# A minibinder at the aromatic loops of CDAN1-interacting nuclease 1

A tyrosine sat beside a tryptophan in one loop of the target, CDAN1-interacting nuclease 1. Together with nearby phenylalanines, the pair gave the site an aromatic character, with glutamates at its border. This site was the subject of a series of mutants of a 92-residue minibinder.

Target sequence: MSAVENEDQLRAKGYDKTPDFILQVPVAVEGHIIHWIESKASFGDECSHHAYLHDQFWSYWNRFGPGLVIYWYGFIQELDCNRERGILLKASFPTDIVTLCHSTV

Starting binder sequence: SLLRRFYRAVARRDARGILRIAEAEIRARPRPVVIGEEAEEALEEVIEDIGDDPESLERQAHAVRDFALAVASGKGTPRQRRLLRRYLERLQ

Co-folded model of the target and the binder:
């Protein structure tokens, strides 16, 4: 196999990734509508977060809409700067989920 | 690196050194950190099983780093501060 084919296969891997959870019905978290949840068993620092944005999160956004990323070990607070663009960061599962489905009174 | 400094302090069981490292770093670079749920669980697990093998020392350094930085920056919750204190007491 040539190096060109391996590079194409690696790019296809990134294009085939999906979020851990794709929500059939969007929910609101802190006033932001999300369509997917991705979890990372790591700490969100500048290097890793910017790489994930490029390789995964913006692709998820384009394919599924706005979403939520959970960094289970935490993250640098200022990296949560794309909420208005549709990427929300949390350090645990949100407890303030507002469903967008009609609910019985 | 900062993690290596924490590793050395943990290996020497230097509880005050851990705090001094965090305070110096926050003084030089005040960047708030949000502590995650797994980080809290990791420190709780470390508190229950403090070892001196390289793998244990690495886990301790990773677990304590963010808590020490959070407390030094004034961002640690009372629960997170109690967890850090509990670890430091066990370490020393």
């Amino acid at each position: 196999m040539s190096a060109v084919e391996n590079e194409d296969q690696l790019r296809a891997k990134g294009y085939d990734k999906t979020p851990d959870f794709i929500l059939q019905v969007p929910v609101a978290v802190e006033g932001h509508i999300i369509h997917w949840i991705e979890s990372k068993a790591s700490f969100g620092d500048e290097c890793s977060h910017h790489a994930y944005l490029h390789d995964q999160f913006w692709s998820y956004w384009n394919r599924f809409g706005p979403g939520l990323v959970i960094y289970w070990y935490g993250f640098i607070q200022e990296l949560d700067c794309n909420r208005e663009r549709g990427i929300l960061l949390k350090a645990s599962f949100p407890t303030d989920i507002v469903t967008l489905c009609h609910s019985t009174v | 690196s900062l993690l290596r400094r924490f590793y050395r302090a943990v290996a020497r069981r230097d509880a005050r050194g851990i705090l001094r490292i965090a305070e110096a770093e926050i003084r030089a670079r005040p960047r708030p950190v949000v502590i995650g749920e797994e980080a809290e669980e990791a420190l709780e697990e470390v508190i229950e099983d403090i070892g001196d093998d390289p793998e244990s020392l690495e886990r301790q350094a990773h677990a304590v780093r963010d808590f020490a930085l959070a407390v030094a920056s004034g961002k640690g919750t009372p629960r997170q501060r109690r967890l850090l204190r509990r670890y430091l007491e066990r370490l020393q």

All structures and binding outcomes here were predicted by computer, and none was measured in an experiment.

In the starting model, the backbone of binder residues P32, V34 and G36 formed hydrogen bonds with that of target Q77, F75 and Y73, respectively. Just after this loop, E37 and E38 in the binder's third helix bonded to the backbone of target W72. Binder R31 formed salt bridges with target E46 and E78, while binder V33 and D66 rested against target F43. Each mutant was made from the best design so far, called the baseline, and compared with it.

## The fourth helix and the surroundings of target F43

The bottom line on R65A was improved predicted binding. Neither the arginine nor the alanine at this position in the binder's fourth helix kept a steady contact with the target, so the contacts did not explain the gain. R65A was carried forward.

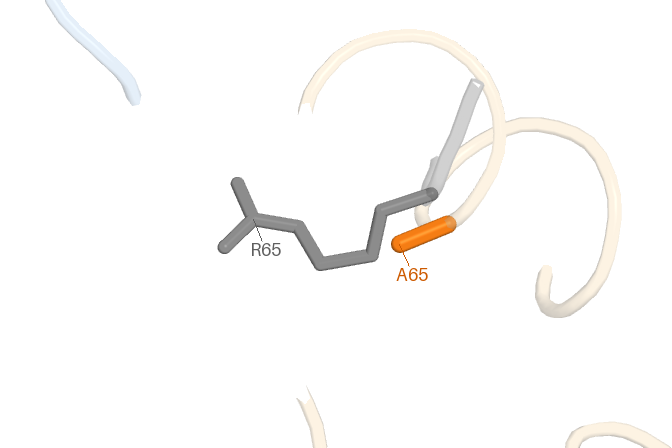
R65A is shown with the old side chain gray and the new one orange, and with no target residue (blue in the close-ups) near enough to be drawn. Here and below, any dashes link polar atoms that lie close in one sampled model; a bond that most other predictions lack is treated as absent in the text.

V33Y, set against the new baseline, was predicted to be weaker. The valine in the binder's loop had lain against target F43, and the tyrosine reached target I76 as well. The binder's N-terminus also gained contacts, but binder G36 lost its backbone hydrogen bond with target Y73, and binder A39 lost its contact with the same residue. The larger ring may have unseated the far end of the loop.

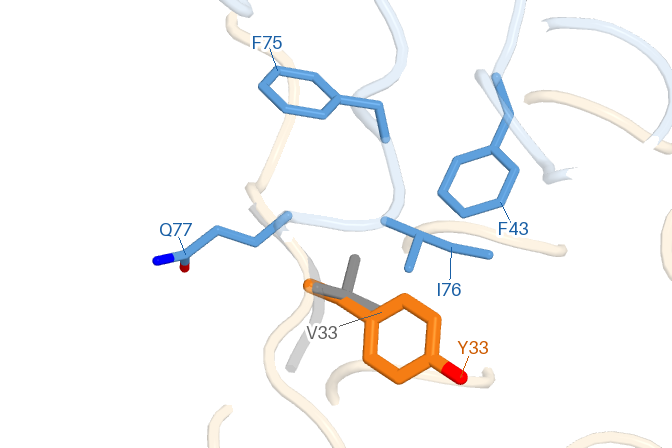
V33Y is shown with target F43, F75, I76 and Q77.

## The binder's loops along target Q77 and its neighbours

The K75H mutant was predicted to bind far more weakly than the baseline. The lysine, in a loop after the binder's fourth helix, had only grazed target Q77, yet with histidine the binder could not be placed reliably on the target. So marginal a contact did not account for so large a loss.

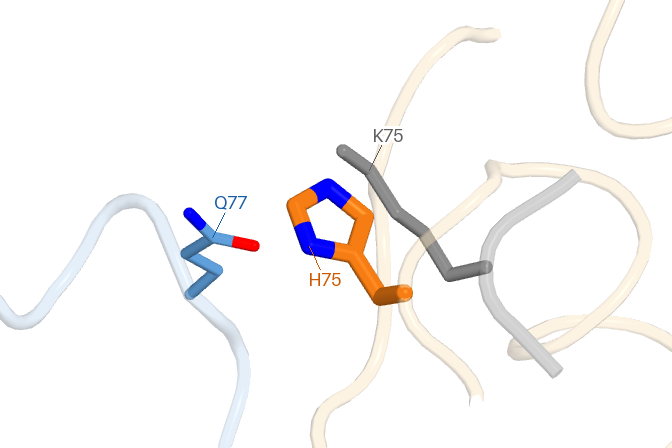
K75H is shown beside target Q77.

R31Y and V34I together greatly reduced the computed affinity. In the baseline, binder R31 paired with target E46 and E78, while binder V34 bonded to the backbone of target F75 and nestled against F75 and Q77. The double mutant had no dependable modelled position, and this result alone could not apportion the loss between the missing charge and the added bulk.

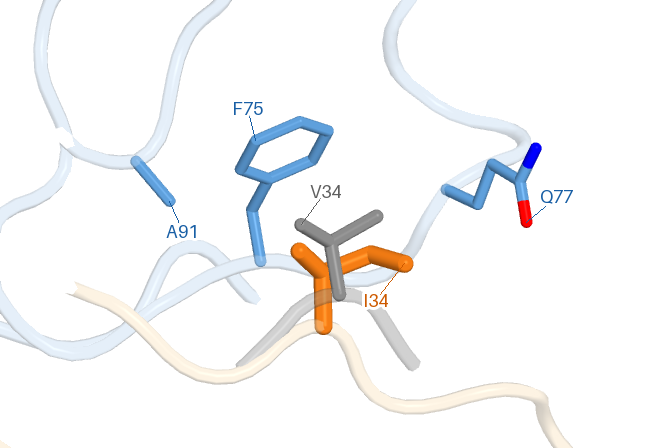
The V34I mutation is shown with target F75, Q77 and A91.

For R31L, the prediction came down to much poorer binding. Leucine could offer hydrocarbon surface, but no positive charge for the salt bridges with target E46 and E78, and no convincing complex emerged. This acidic border seemed to favor a basic partner.

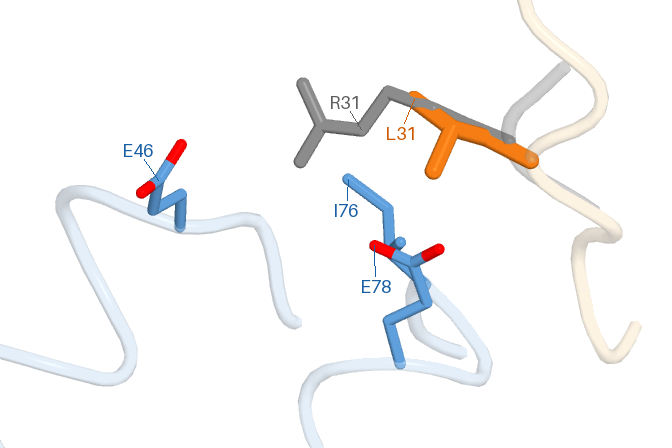
R31L is shown with target E46, I76 and E78.

V34H with G36I, compared with the baseline, was modelled as far weaker. Both original residues belonged to the paired stretch of binder backbone, V34 opposite target F75 and G36 opposite target Y73, and the mutant's placement was uncertain. Larger side chains plausibly crowded this close approach, although the two effects could not be separated.

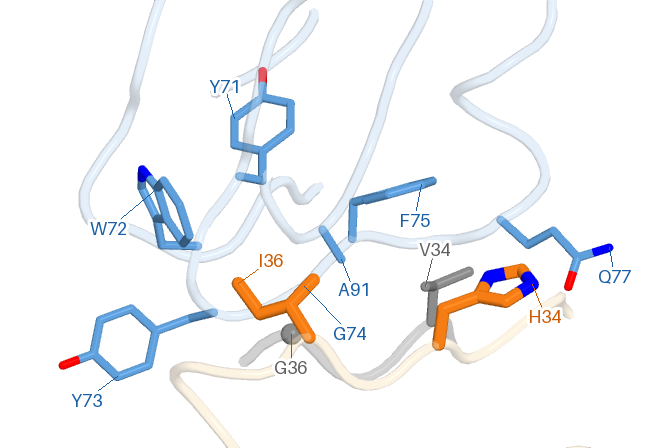
V34H and G36I are laid onto the baseline pose, with target Y71, W72, Y73, G74, F75, Q77 and A91.

The single mutant R31Y was expected to bind much more weakly than the baseline. Like leucine, tyrosine lacked the charge to pair with target E46 and E78, and it too left the complex unresolved. R31Y was therefore enough to produce a loss like that of the earlier R31Y and V34I pair, leaving the effect of V34I unknown.

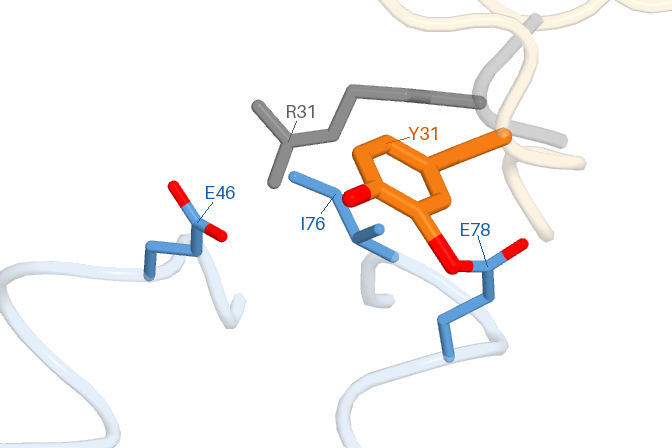
R31Y is shown with target E46, I76 and E78.

P32T greatly enhanced the predicted affinity. Threonine at this binder loop position kept the proline's backbone hydrogen bond and packing with target Q77, and added hydrogen bonds to target E78 from both its backbone and its side chain. Proline has no backbone NH to donate, so freeing that group was a likely source of the gain. Binder R31 lost its salt bridges with target E46 and E78, which showed that those pairings were dispensable in this setting. P32T joined R65A in the baseline.

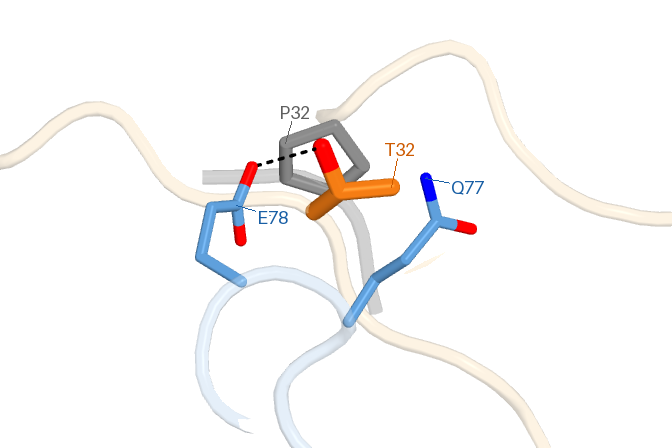
P32T is shown with target Q77 and E78.

The verdict on V33M was poorer predicted binding. Methionine touched target F43 just as valine had, so the contacts offered no clear cause. Taken with V33Y, the result suggested that a compact, β-branched side chain suited this extended binder loop better than a larger one.

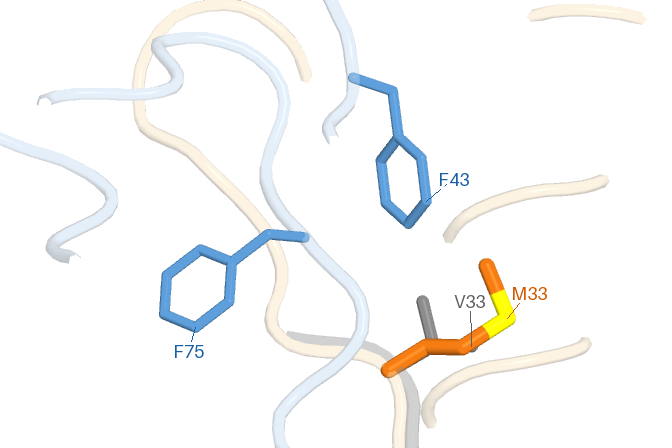
V33M is shown with target F43 and F75.

R31K with K75A, set against the baseline, was computed to be about equivalent. Binder K31 kept the arginine's contact with target I76 and formed a salt bridge with target E46, while A75 gave up the hydrogen bond that binder K75 now made to target Q77. Elsewhere, binder L3 and R59 gained contacts, but binder E25 came near the like charge of target E46, and the bond from binder G36 to target Y73 disappeared. Gains and losses may have cancelled, and neither mutation was kept.

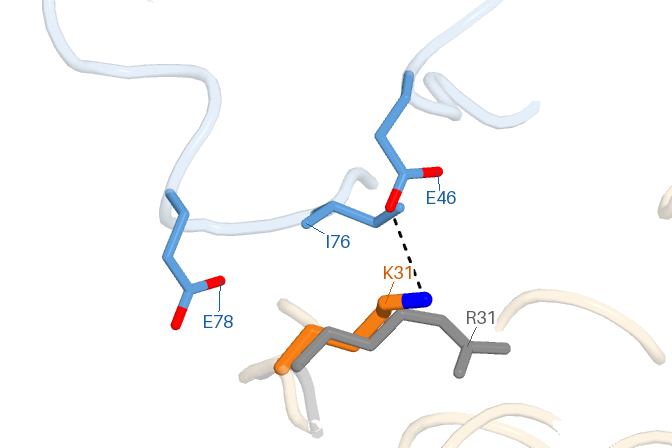
The R31K mutation is shown with target E46, I76 and E78.

The T32I mutant and the baseline were predicted to bind about equally. Isoleucine preserved the backbone hydrogen bonds to target Q77 and E78, and replaced the threonine hydroxyl's bond to E78 with simple packing. This supported the inference that the backbone NH mattered more than the hydroxyl. Threonine stayed in the baseline.

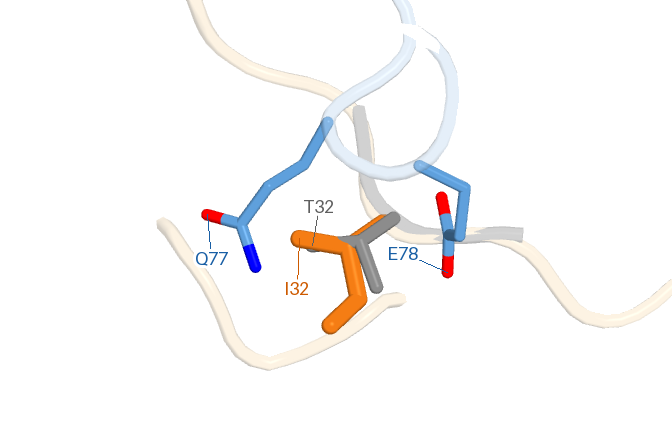
T32I is shown with target Q77 and E78.

## The loop and third helix opposite target W72 to F75

I35D sharply reduced the modelled affinity. The binder's loop isoleucine had made only glancing contact with target Y73, G74 and A91, but the aspartate mutant gave no trustworthy arrangement of the two proteins. Those light contacts explained little. A charge may have been costly to shield from water here, or the isoleucine may have supported the binder's own loop.

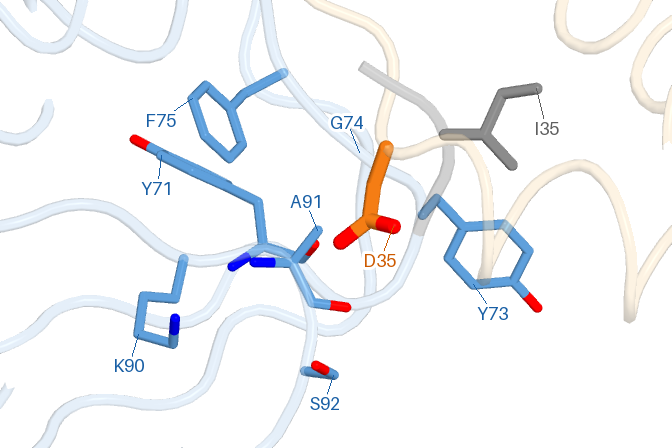
I35D is laid onto the baseline pose, among target residues including Y73, G74, F75 and A91.

For E37D with E38I, the upshot was poorer predicted binding. Both positions, at the start of the binder's third helix, kept their backbone bonds and packing with target W72, and binder D37 added a contact with target S92. The binder's N-terminus gained contacts too, but binder G36 and A39 parted from target Y73, and the side chain of binder T32 lost its bond to target E78. The cost seemed to lie in the seating of neighbouring residues and could not be assigned to either mutation alone.

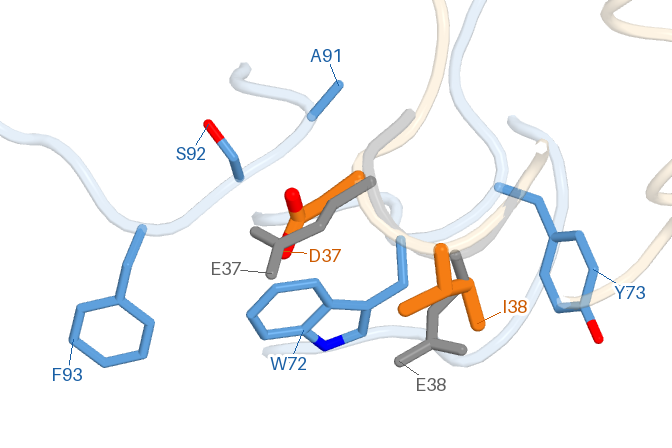
E37D and E38I are shown with target W72, Y73, A91, S92 and F93.

A39I, compared with the baseline, was predicted to be far weaker. Isoleucine still lay against target Y73, as the alanine had. However, binder G36 and E37 lost their backbone bonds with target Y73 and W72, respectively, and binder E38 no longer touched target Y73. New contacts from binder S1 and L3 did not compensate. The bulkier side chain probably wedged the start of the third helix away from the target loop.

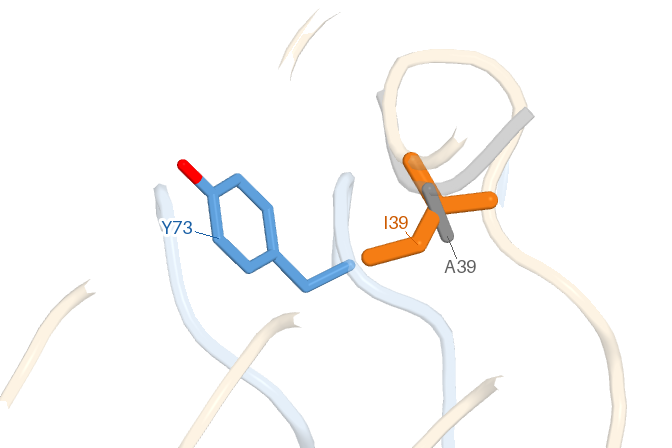
A39I is shown against target Y73.

The V34F mutant was computed to bind much more weakly than the baseline. The binder's valine had fitted against target F75 and Q77 while its backbone bonded to F75, and with phenylalanine no reliable complex was found. Although the surroundings were aromatic, there was apparently too little room for a rigid ring beside the paired backbones.

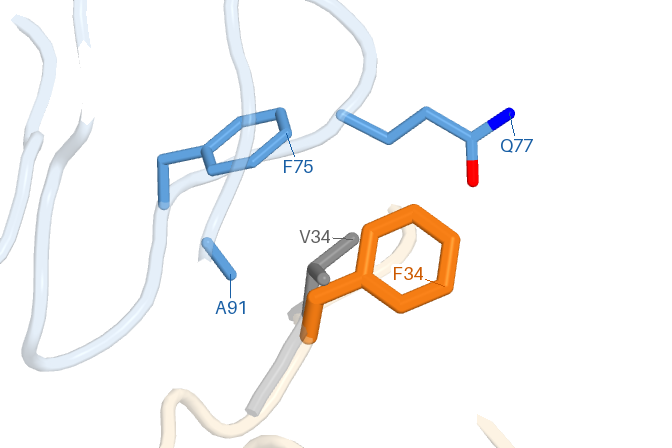
V34F is shown with target F75, Q77 and A91.

V34K reduced the predicted affinity. Lysine retained the backbone bond and packing with target F75, but exchanged the valine's contact with target Q77 for one with target A91. Its flexible chain may have found room that the phenylalanine ring could not, while still fitting less snugly than valine.

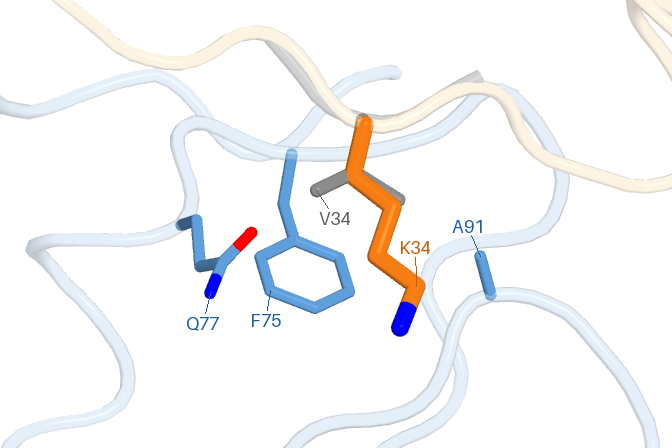
V34K is shown with target F75, Q77 and A91.

The bottom line on G36V was much poorer modelled binding. The glycine, just before the binder's third helix, had bonded to the backbone of target Y73, whereas the valine mutant could not be positioned with confidence. Glycine permits close approaches and backbone angles that valine resists, and either property could have mattered here.

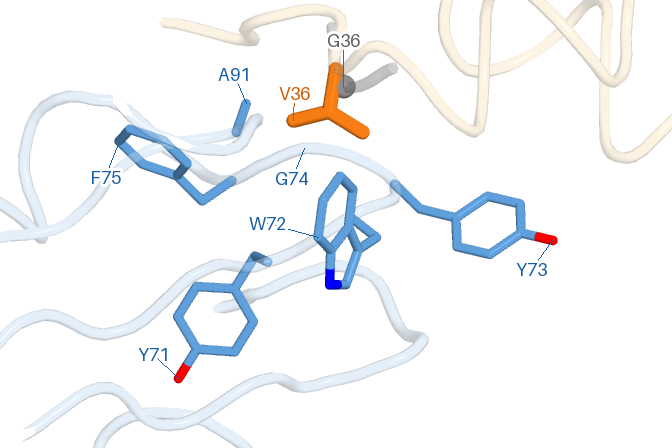
G36V is laid onto the baseline pose, with target Y71, W72, Y73, G74, F75 and A91.

## The acidic border and the helices facing target Y73

R31E with A39Q, against the baseline, was predicted to be far weaker. Binder R31 had leaned on target I76 and binder A39 on target Y73, and the double mutant had no well-defined placement. One mutation put a negative charge near the target's glutamates, and the other enlarged a position where isoleucine had fared badly. Either or both could have been responsible.

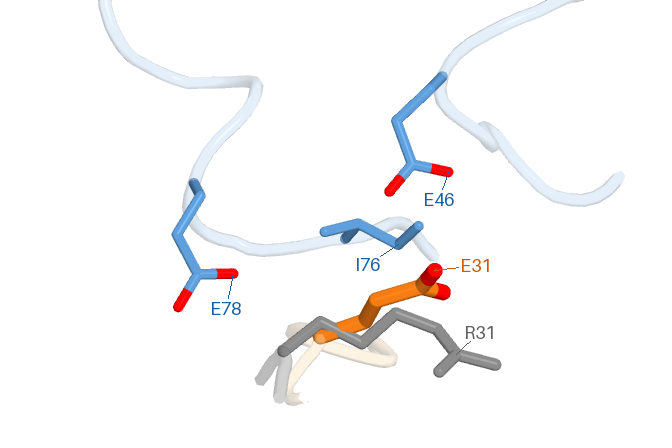
The R31E mutation is laid onto the baseline pose, with target E46, I76 and E78.

The mutant carrying V64A and D66A was predicted to bind more tightly than the baseline. Both positions lay in the binder's fourth helix. Position 64 had no persistent target contact before or after, while position 66 went from brushing target Y73 as aspartate to resting on target F43 as alanine.

The binder also shifted on the target. Its L3 met target F43 and D45, and its R31 regained a salt bridge with target E46. In exchange, it lost the T32 side-chain bond to target E78 and the backbone bonds from G36 and E37 to target Y73 and W72. A methyl group plausibly suited the aromatic surface better than a carboxylate, but neither mutation was tested alone. Both were carried forward.

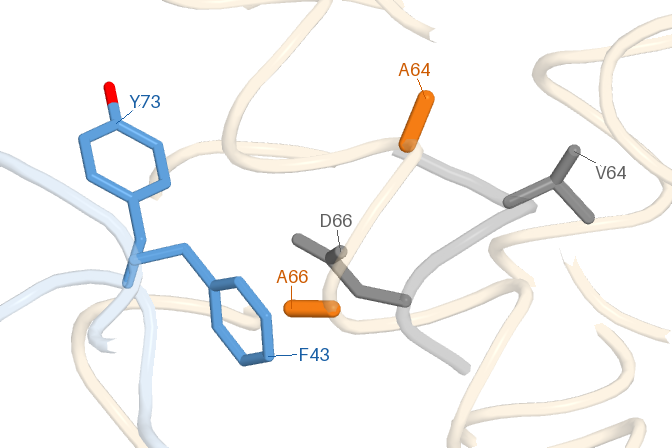
D66A and V64A are shown with target F43 and Y73.

## The interface as a whole

The best design combined P32T, V64A, R65A and D66A. It was predicted to bind far better than the starting design, and its interface was modelled with confidence.

Final binder sequence: SLLRRFYRAVARRDARGILRIAEAEIRARPRTVVIGEEAEEALEEVIEDIGDDPESLERQAHAAAAFALAVASGKGTPRQRRLLRRYLERLQ

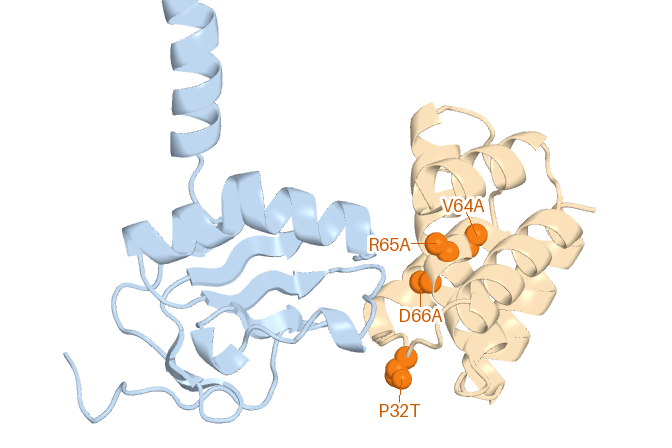
The whole final complex is shown with the target pale blue, the binder pale orange and the side chains that differ from the start as orange spheres.

The predictions favored a binder loop lying backbone to backbone with target F75 and Q77. Binder position 31 did best with a positive charge near target E46, supplied by arginine or, in one double mutant, by lysine. Position 32 accepted threonine or isoleucine, both able to offer target E78 the backbone NH that proline lacked. Valine was preferred at binder positions 33 and 34, against target F43 and F75, followed by isoleucine at 35 and glycine at 36.

Around the target's aromatic rings, the predictions favored several small, nonpolar side chains on the binder's helices. In the final model, binder A39 bonded to the backbone of target W72 and joined binder A42, R59, H62 and A63 around target Y73, while binder E38 lay against target W72 and bonded to target S92. Target F43 was covered by binder L3, V33, H62, A65, A66 and L69. The binder changes to avoid, by these predictions, were proline at 32, loss of the positive charge at 31, larger side chains at 33, 34, 36 or 39, aspartate at 35 and, for reasons the contacts did not reveal, histidine at 75.